Designing a minibinder against a Dictyosteliales PAS domain-containing protein

Target sequence: MVEISEEFCKILGYSSIQHFDESHVGNNVIWDDLVHPQIIPFTNRYAMEALVKGLRSFQRPCIFRKSNGRYLSVNLLVQFDNDYTVFKTSILQQYSEVSHDLSGEYIVREFRGKQACLELDDTFI

Starting binder: SPPPTPEEKERIRRDFEEAMKLVKKLKKKYAGDPDMIDLIEKAEEIARKVKGAAQQHIIRNGLAWYLAQ

Predicted starting complex, target first:
Amino acid sequence: MVEISEEFCKILGYSSIQHFDESHVGNNVIWDDLVHPQIIPFTNRYAMEALVKGLRSFQRPCIFRKSNGRYLSVNLLVQFDNDYTVFKTSILQQYSEVSHDLSGEYIVREFRGKQACLELDDTFI
Amino acid sequence: SPPPTPEEKERIRRDFEEAMKLVKKLKKKYAGDPDMIDLIEKAEEIARKVKGAAQQHIIRNGLAWYLAQ
């Protein structure tokens, strides 16, 4: 289960949690529906690595598709419950809107390199 | 949280089966890398415990990323 907040919905341009839910009926996989397609593999990798390491949360740059189809770069926080059945997602900071087509240089700099593969701080519980 | 629907249960089963196929391929690919083998085995263990569709999808896709490298 991926949980989102009213603030998350508002930032992405949905009028309510209900509006968001209606747009994603029957889909529990927020990444495939919302994350910029060019960075989905990195986002899934980071989430899997956090699960494998037993972390309770991670914080990473992410790019979400808004309800109007534009892409918004954010600092994303994901928090897990004890048995990893619920992913609580929060936008800690909005950055800027970004292109539908990201350059390879941008992707390498922000998502593939050591900085983009940043381990979560164990004290970030 | 509510129990998974029949469609969600089927997605979980398919993603688990694919994850197990990926684990087999990854163990072969990374046979000489003990840190990678440890990561793959921990992912396998978690995949067997996962009850949510989103979590199983994430495990399958994360394993697929390592295979593509």
């Amino acid at each position: 289960m991926v949980e989102i907040s009213e603030e998350f919905c508002k930032i992405l341009g949905y009028s309510s949690i209900q509006h968001f839910d209606e747009s994603h009926v029957g889909n529990n996989v927020i990444w495939d529906d919302l994350v910029h397609p060019q960075i989905i593999p990195f986002t899934n990798r980071y989430a899997m690595e956090a699960l494998v390491k037993g972390l309770r949360s991670f914080q990473r740059p992410c790019i979400f598709r808004k309800s109007n189809g534009r892409y918004l770069s954010v600092n994303l926080l994901v928090q897990f419950d004890n048995d990893y059945t619920v992913f609580k997602t929060s936008i800690l900071q909005q950055y800027s809107e970004v292109s539908h087509d990201l350059s390879g240089e941008y992707i390498v700099r922000e998502f593939r390199g050591k900085q983009a593969c940043l381990e979560l701080d164990d004290t970030f519980i | 949280s509510p129990p998974p629907t029949p469609e969600e249960k089927e997605r979980i089963r398919r993603d688990f089966e694919e994850a197990m196929k990926l684990v087999k391929k990854l163990k072969k690919k990374y046979a000489g890398d003990p840190d990678m083998i440890d990561l793959i085995e921990k992912a396998e263990e978690i995949a067997r415990k996962v009850k949510g569709a989103a979590q199983q999808h994430i495990i399958r896709n994360g394993l697929a990323w390592y295979l593509a490298q």

All the structures and binding outcomes that follow come from computation, not from experimental measurement.

1. Is complex formation with the target favoured or disfavoured by L63Y in the starting binder? Strongly disfavoured, the prediction says. L63, in the binder's third helix, packs against the target's M48, and with tyrosine there the model cannot place the binder reliably. The larger, more rigid ring may not fit where leucine does. The starting binder remains the current lead, the design each new candidate is built from and compared with.

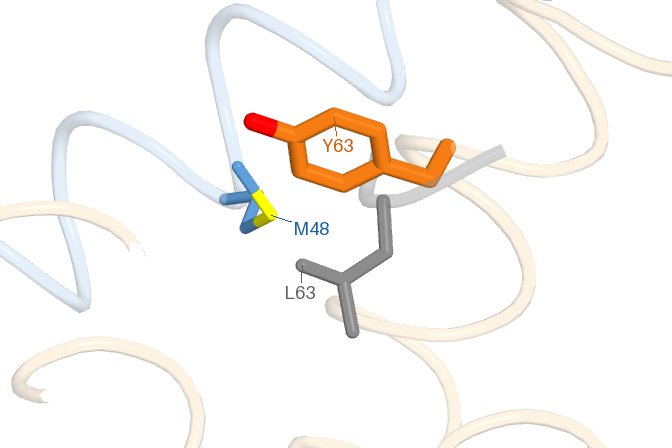
L63Y near target M48, laid onto the earlier design's pose, with the old side chain gray, the new one orange and target residues blue. Here and below, any dashes link polar atoms that lie close in one sampled model; a bond that most other predictions lack is treated as absent in the text.

2. Compare the A43L/N61S candidate with the current lead: which is predicted to bind more tightly? The lead is. Its A43, in helix 2, only grazes the target's M48 and V52, while its N61, in helix 3, rests against the target's N44. The candidate has no dependable binding arrangement. Leucine could crowd the first site and serine could fall short at the second, but this pair cannot separate the two effects.

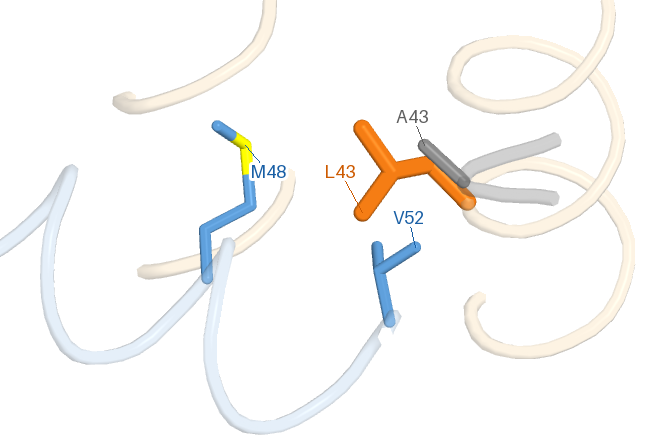
A43L with target residues M48 and V52.

3. What is the best estimate for A43L alone: does it strengthen, weaken or preserve binding? It weakens it greatly, by this estimate. Alanine's light touch on the target's M48 and V52 might look like room to grow, yet leucine by itself leaves the model without a convincing complex. The space probably suits little more than a methyl group. The previous pair fares less badly, though with both poses uncertain it is hard to say why.

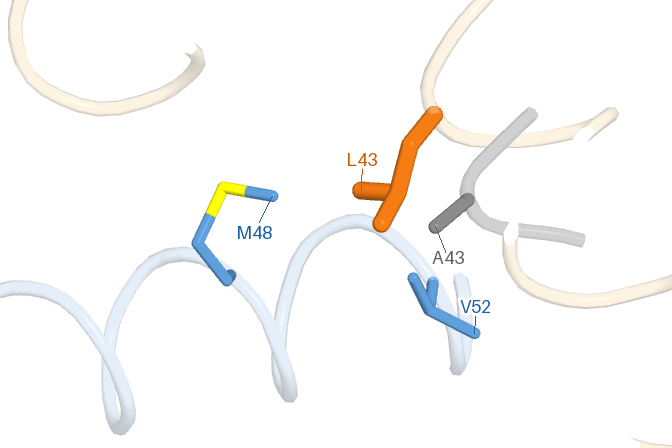
A43L beside the target's M48 and V52.

4. Does V50A/Q55E favour or disfavour the complex? Neither; predicted formation is about the same, and the lead is kept. Binder position 50, in a loop, has no steady target contact with either side chain. In helix 3, Q55 hydrogen-bonds to the backbone of the target's Y84 and packs on Y84, T85 and F87, whereas glutamate lies against L51 and Y84 without that bond. The binder also loses the bond from its H57 to target D32 and the packing of its I58 on target F87. The contacts do not explain why these losses cost so little.

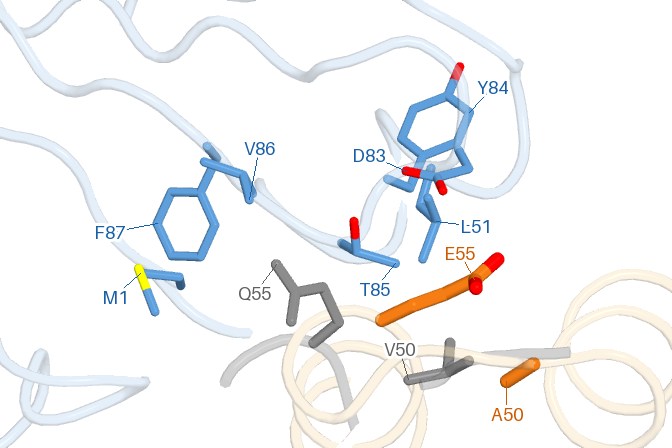
Q55E and V50A, with target residues including L51, Y84, T85 and F87.

5. Set M36L/I46L beside the current lead: which should bind more tightly? The candidate, according to the model, and it becomes the lead. Both positions are in binder helix 2, where residue 36 makes no steady target contact before or after. I46 packs on the target's V52, while leucine reaches both V52 and L51, so its different branching may suit this hydrophobic pair. Elsewhere, binder R11 gains contact with target N28 and binder I59 loses its packing on target L51. Position 46 offers the more direct explanation, but neither substitution is tested alone.

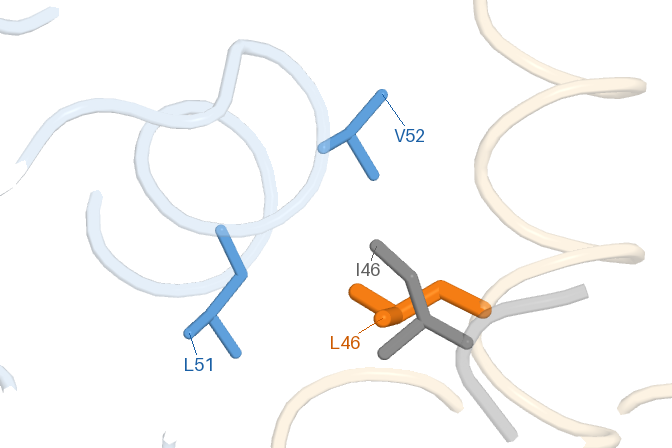
I46L with target residues L51 and V52.

6. Is Q69D expected to strengthen, weaken or preserve binding? To weaken it, so it is not kept. Q69, the binder's last residue, hydrogen-bonds to the target's R112. Aspartate barely meets that arginine, and the contact between binder R11 and target N28 also disappears. A negative charge seems a natural partner for arginine, but aspartate is one carbon shorter than glutamine and may lack the reach.

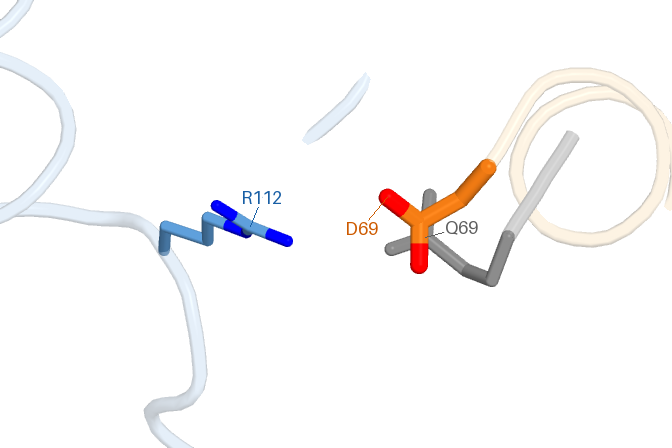
Q69D with target residue R112.

7. Would E7R/A43G favour or disfavour binding? The prediction heavily disfavours it. E7, in binder helix 1, has no steady target contact, and A43 brushes the target's M48 and V52. With both replaced, no reliable pose emerges. Glycine removes the methyl group and tends to destabilize helices, which makes it a plausible cause, although the charge reversal at position 7 could contribute.

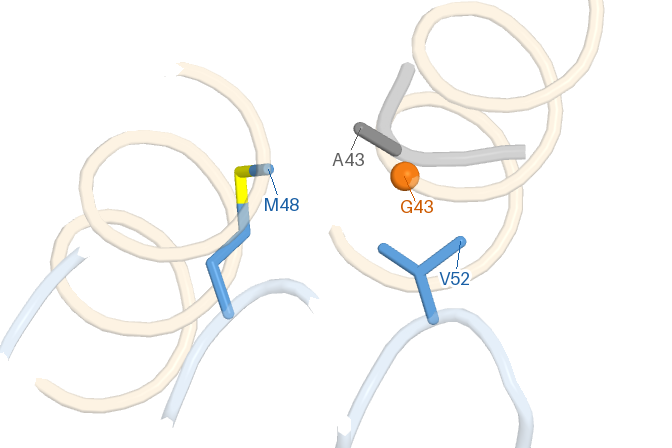
A43G near target M48 and V52, laid onto the earlier design's pose.

8. Between the A43E candidate and the current lead, which is the tighter predicted binder? The lead, by a wide margin. Glutamate brings bulk and charge to where alanine skims the target's nonpolar M48 and V52, and the model finds no secure placement. Every candidate that replaces A43 has lost ground, which suggests that the site needs a small residue that also supports the helix.

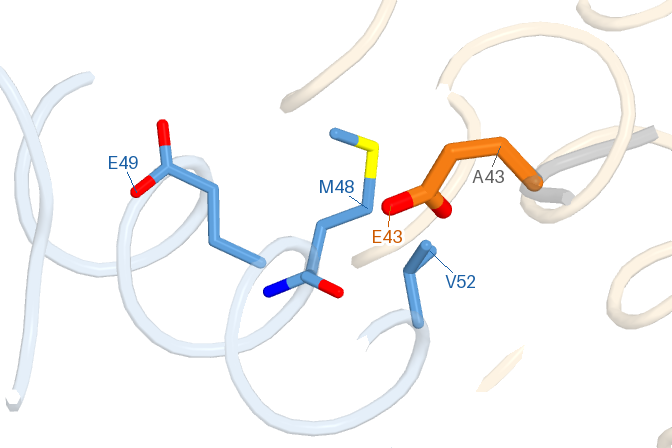
A43E near target M48, E49 and V52, laid onto the earlier design's pose.

9. Does I58M strengthen, weaken or preserve binding? It weakens it sharply, by this estimate. I58, in binder helix 3, packs against the target's A47, M48 and F87. Methionine keeps A47 and F87 but loses M48, and binder R11 leaves target N28. Both side chains are hydrophobic, so shape probably matters: a flexible, unbranched chain may fill this site less snugly than isoleucine.

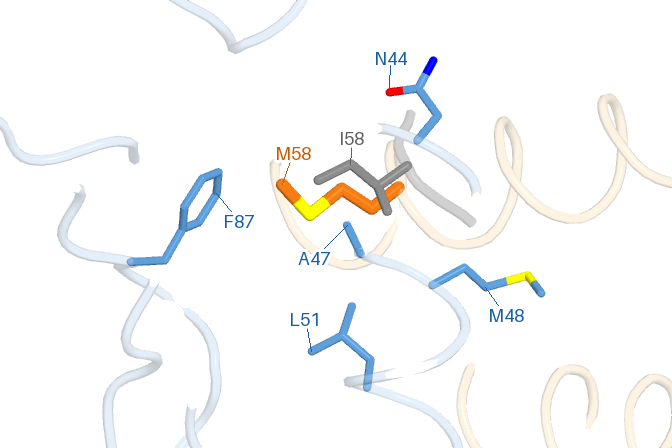
I58M with target residues N44, A47, M48, L51 and F87.

10. Is the complex favoured or disfavoured by E7H? Neither; its computed formation is essentially unaffected, and the lead stands. Neither glutamate nor histidine at this helix 1 position holds a steady contact with the target. Binder R11 again loses its packing on target N28, this time with no evident penalty, so that contact probably contributes little.

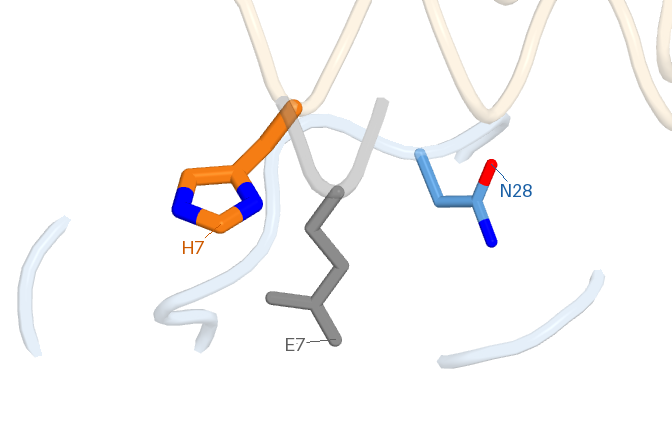
E7H with target residue N28.

11. Compare Q55V with the current lead: which does the model expect to bind more tightly? The Q55V candidate, which takes over as lead. Valine gives up glutamine's hydrogen bond to the backbone of target Y84 and its contact with T85, keeps the packing on Y84 and F87, and adds L51. The contact between binder R11 and target N28 drops out too. Since the candidate with glutamate here also manages without the backbone bond, that bond appears dispensable, and a compact nonpolar side chain seems better suited to these leucine and aromatic neighbours.

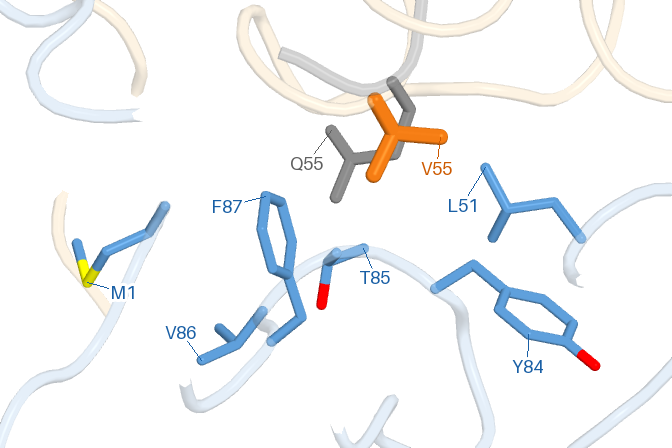
Q55V with target residues including L51, Y84, T85 and F87.

12. What is the best estimate for G62D/W65F: stronger, weaker or unchanged binding? Much weaker, by this estimate. In binder helix 3, G62 lies just within reach of the target's N44, R45 and M48, and W65 packs on its P41 and R45. The candidate yields no trustworthy pose. Aspartate may crowd a place where glycine lets the helices approach, and phenylalanine offers a smaller ring with no hydrogen-bonding group. Either or both could be responsible.

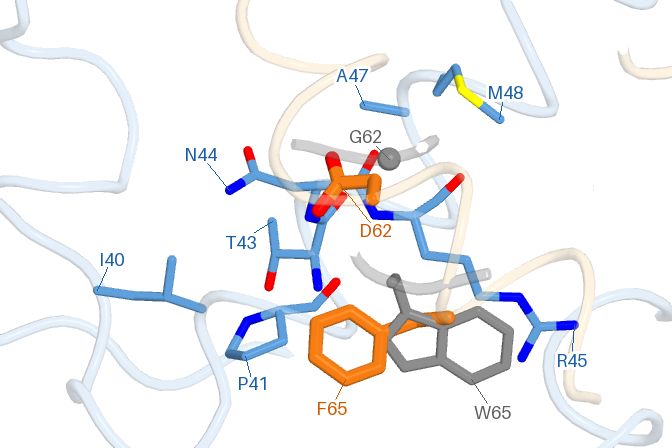
W65F and G62D near target residues including P41, N44, R45 and M48, laid onto the earlier design's pose.

13. Is complex formation favoured or disfavoured by L63Y, now made in the current lead? Strongly disfavoured in the prediction, as before. Binder L63 still packs on the target's M48, and tyrosine again leaves the placement uncertain. The same result in two backgrounds supports a local misfit that the substitutions adopted since do not relieve.

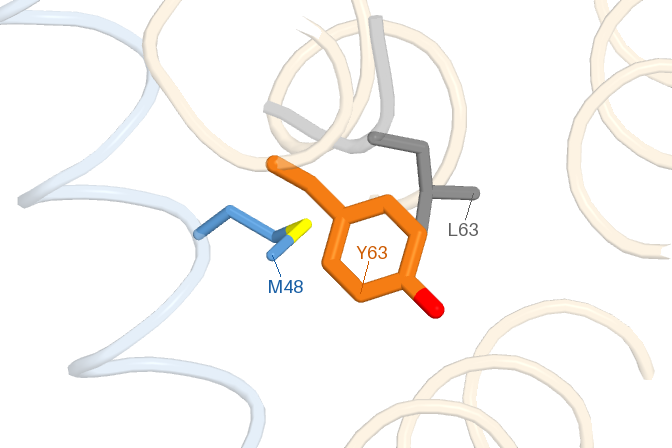
L63Y near target M48, laid onto the earlier design's pose.

14. Which should bind more tightly, the P2H candidate or the current lead? Neither; they look equivalent in the model, so proline stays. P2, in the binder's opening loop, hardly reaches the target's M1, whereas histidine packs against it. Binder L46 also gains contact with target Y84, and binder A54 with target M1. These additions bring no clear benefit, perhaps because contacts around flexible chain ends are loosely held.

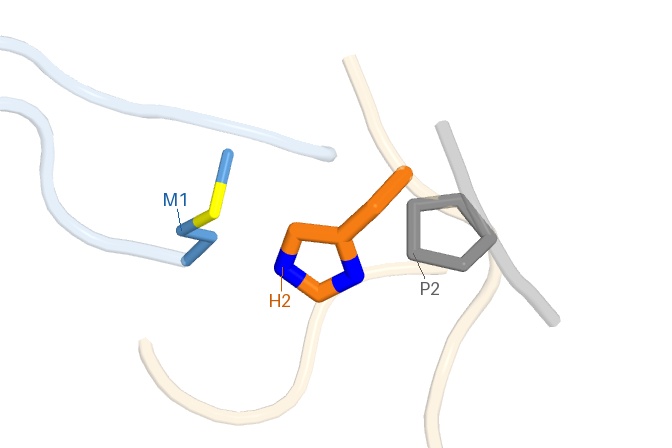
P2H with target residue M1.

15. Is Y66S/Q69R likely to strengthen, weaken or preserve binding? The estimate is that it weakens it severely. Y66, in binder helix 3, packs on the target's M48 and hydrogen-bonds to its E49, while binder Q69 now only grazes target R112. The candidate cannot be placed with confidence. Serine retains a hydroxyl but lacks tyrosine's ring and reach, and arginine puts a positive charge near R112. The lost tyrosine seems the larger change, though it is not isolated.

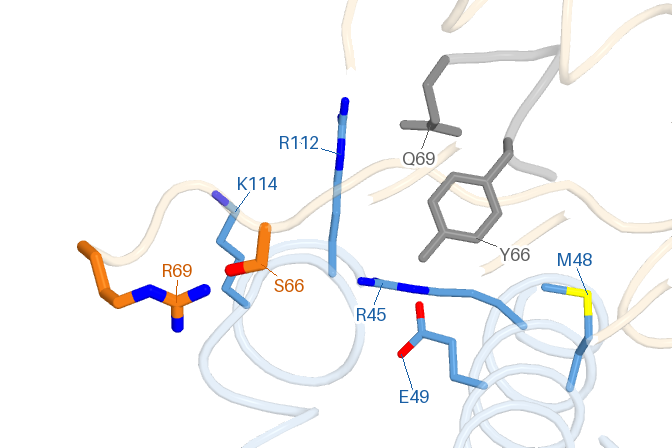
Y66S and Q69R near target R45, M48, E49, R112 and K114, laid onto the earlier design's pose.

16. Does N61L favour or disfavour the complex? It is predicted to disfavour it strongly. Binder N61 sits against the target's N44, one amide beside another, and with leucine the model settles on no clear arrangement. Leucine is similar in size but cannot hydrogen-bond, so polarity may matter here. The candidate with polar serine also loses ground, but it carries A43L and says little about this position.

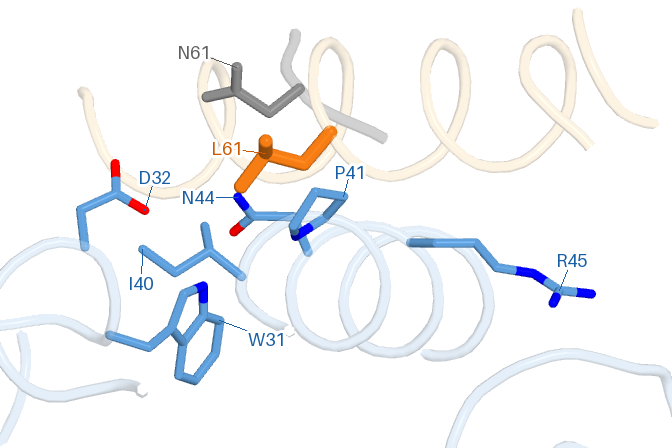
N61L near target residues including D32, P41, N44 and R45, laid onto the earlier design's pose.

17. Compare I58V/I59N with the current lead: which is the tighter binder in the model? The lead, by far. Its I58 now nestles among the target's W31, A47, M48, L51 and F87, while its I59 only skims M48. No credible pose is found for the candidate. Valine is a carbon smaller and may leave a gap, and asparagine makes the adjoining position polar, so the loss cannot be pinned on either.

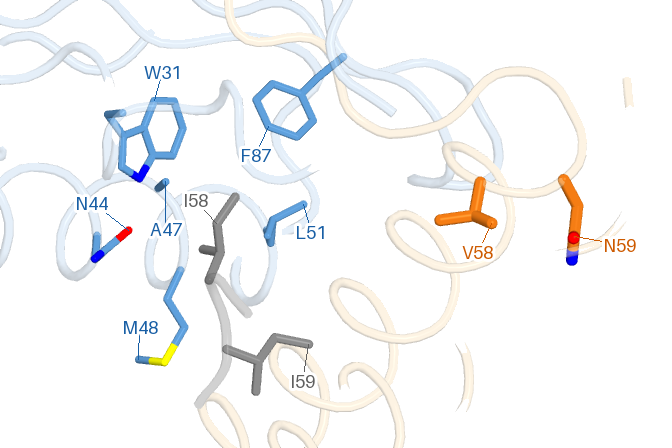
I58V and I59N near target residues including W31, A47, M48, L51 and F87, laid onto the earlier design's pose.

18. Would I58L/L63Y strengthen, weaken or preserve binding? It would weaken it greatly, by this estimate. The substitutions alter the binder's I58, in its hydrophobic cluster, and its L63, on target M48, and the resulting pose is unreliable. L63Y already has this effect alone, so the candidate shows only that leucine at 58 does not rescue it. Whether I58L is tolerated remains open.

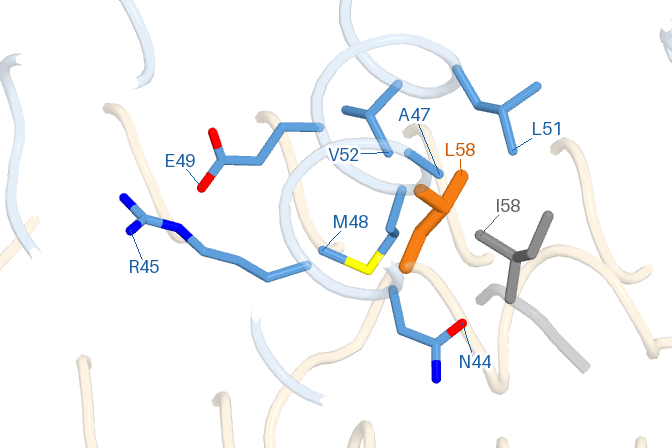
I58L near target residues including A47, M48 and L51, laid onto the earlier design's pose.

19. Is complex formation favoured or disfavoured by V50A/W65Y? Favoured, in the prediction, and both substitutions are carried forward. Binder position 50 still makes no steady target contact. Tyrosine at 65 keeps tryptophan's packing on the target's P41 and R45, adds F42, and hydrogen-bonds to R45. A ring with a polar tip plausibly suits this mix of nonpolar surface and arginine. The contacts point to W65Y, although a contribution from V50A cannot be excluded.

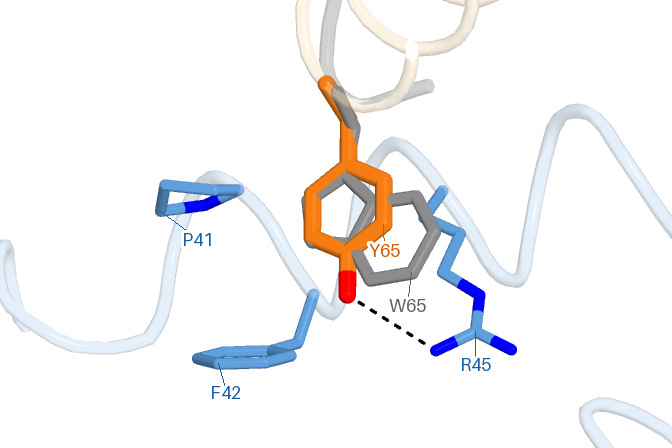
W65Y with target residues P41, F42 and R45.

The best design overall carries M36L/I46L/V50A/Q55V/W65Y. It has a confidently modelled interface and is predicted to bind far better than the starting binder.

Final binder: SPPPTPEEKERIRRDFEEAMKLVKKLKKKYAGDPDLIDLIEKAEELARKAKGAAVQHIIRNGLAYYLAQ

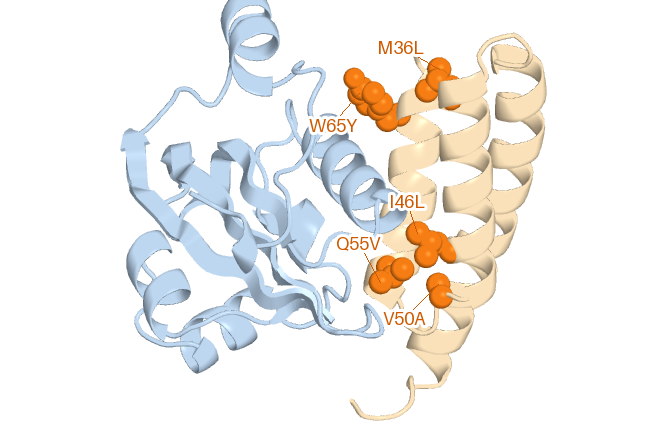
The final complex, with the target pale blue, the binder pale orange and the side chains that differ from the start as orange spheres.

The predictions favour a binder that covers the target's hydrophobic A47, M48, L51, V52, Y84 and F87 with closely fitting nonpolar side chains, mostly from helix 3. On the binder, that means isoleucine at 58, valine at 55 and leucine at 63, supported from helix 2 by leucine at 46 and a small alanine at 43.

Around this core, the models favour side chains with polar groups. Binder Y65 packs on target P41, F42 and R45 and bonds to R45, while binder Y66 packs on target R45 and M48 and bonds to E49. Binder N61 meets target N44, and binder H57 bonds to target D32.

The predictions argue against leucine or glutamate at binder position 43, methionine at 58, leucine at 61, tyrosine at 63 and aspartate at 69. Replacing G62 or Y66 also looks risky, though each is changed only as part of a pair. Histidine at 2 or 7 makes little computed difference, so this target appears to reward a precise fit along its helical face more than extra contacts at the edges.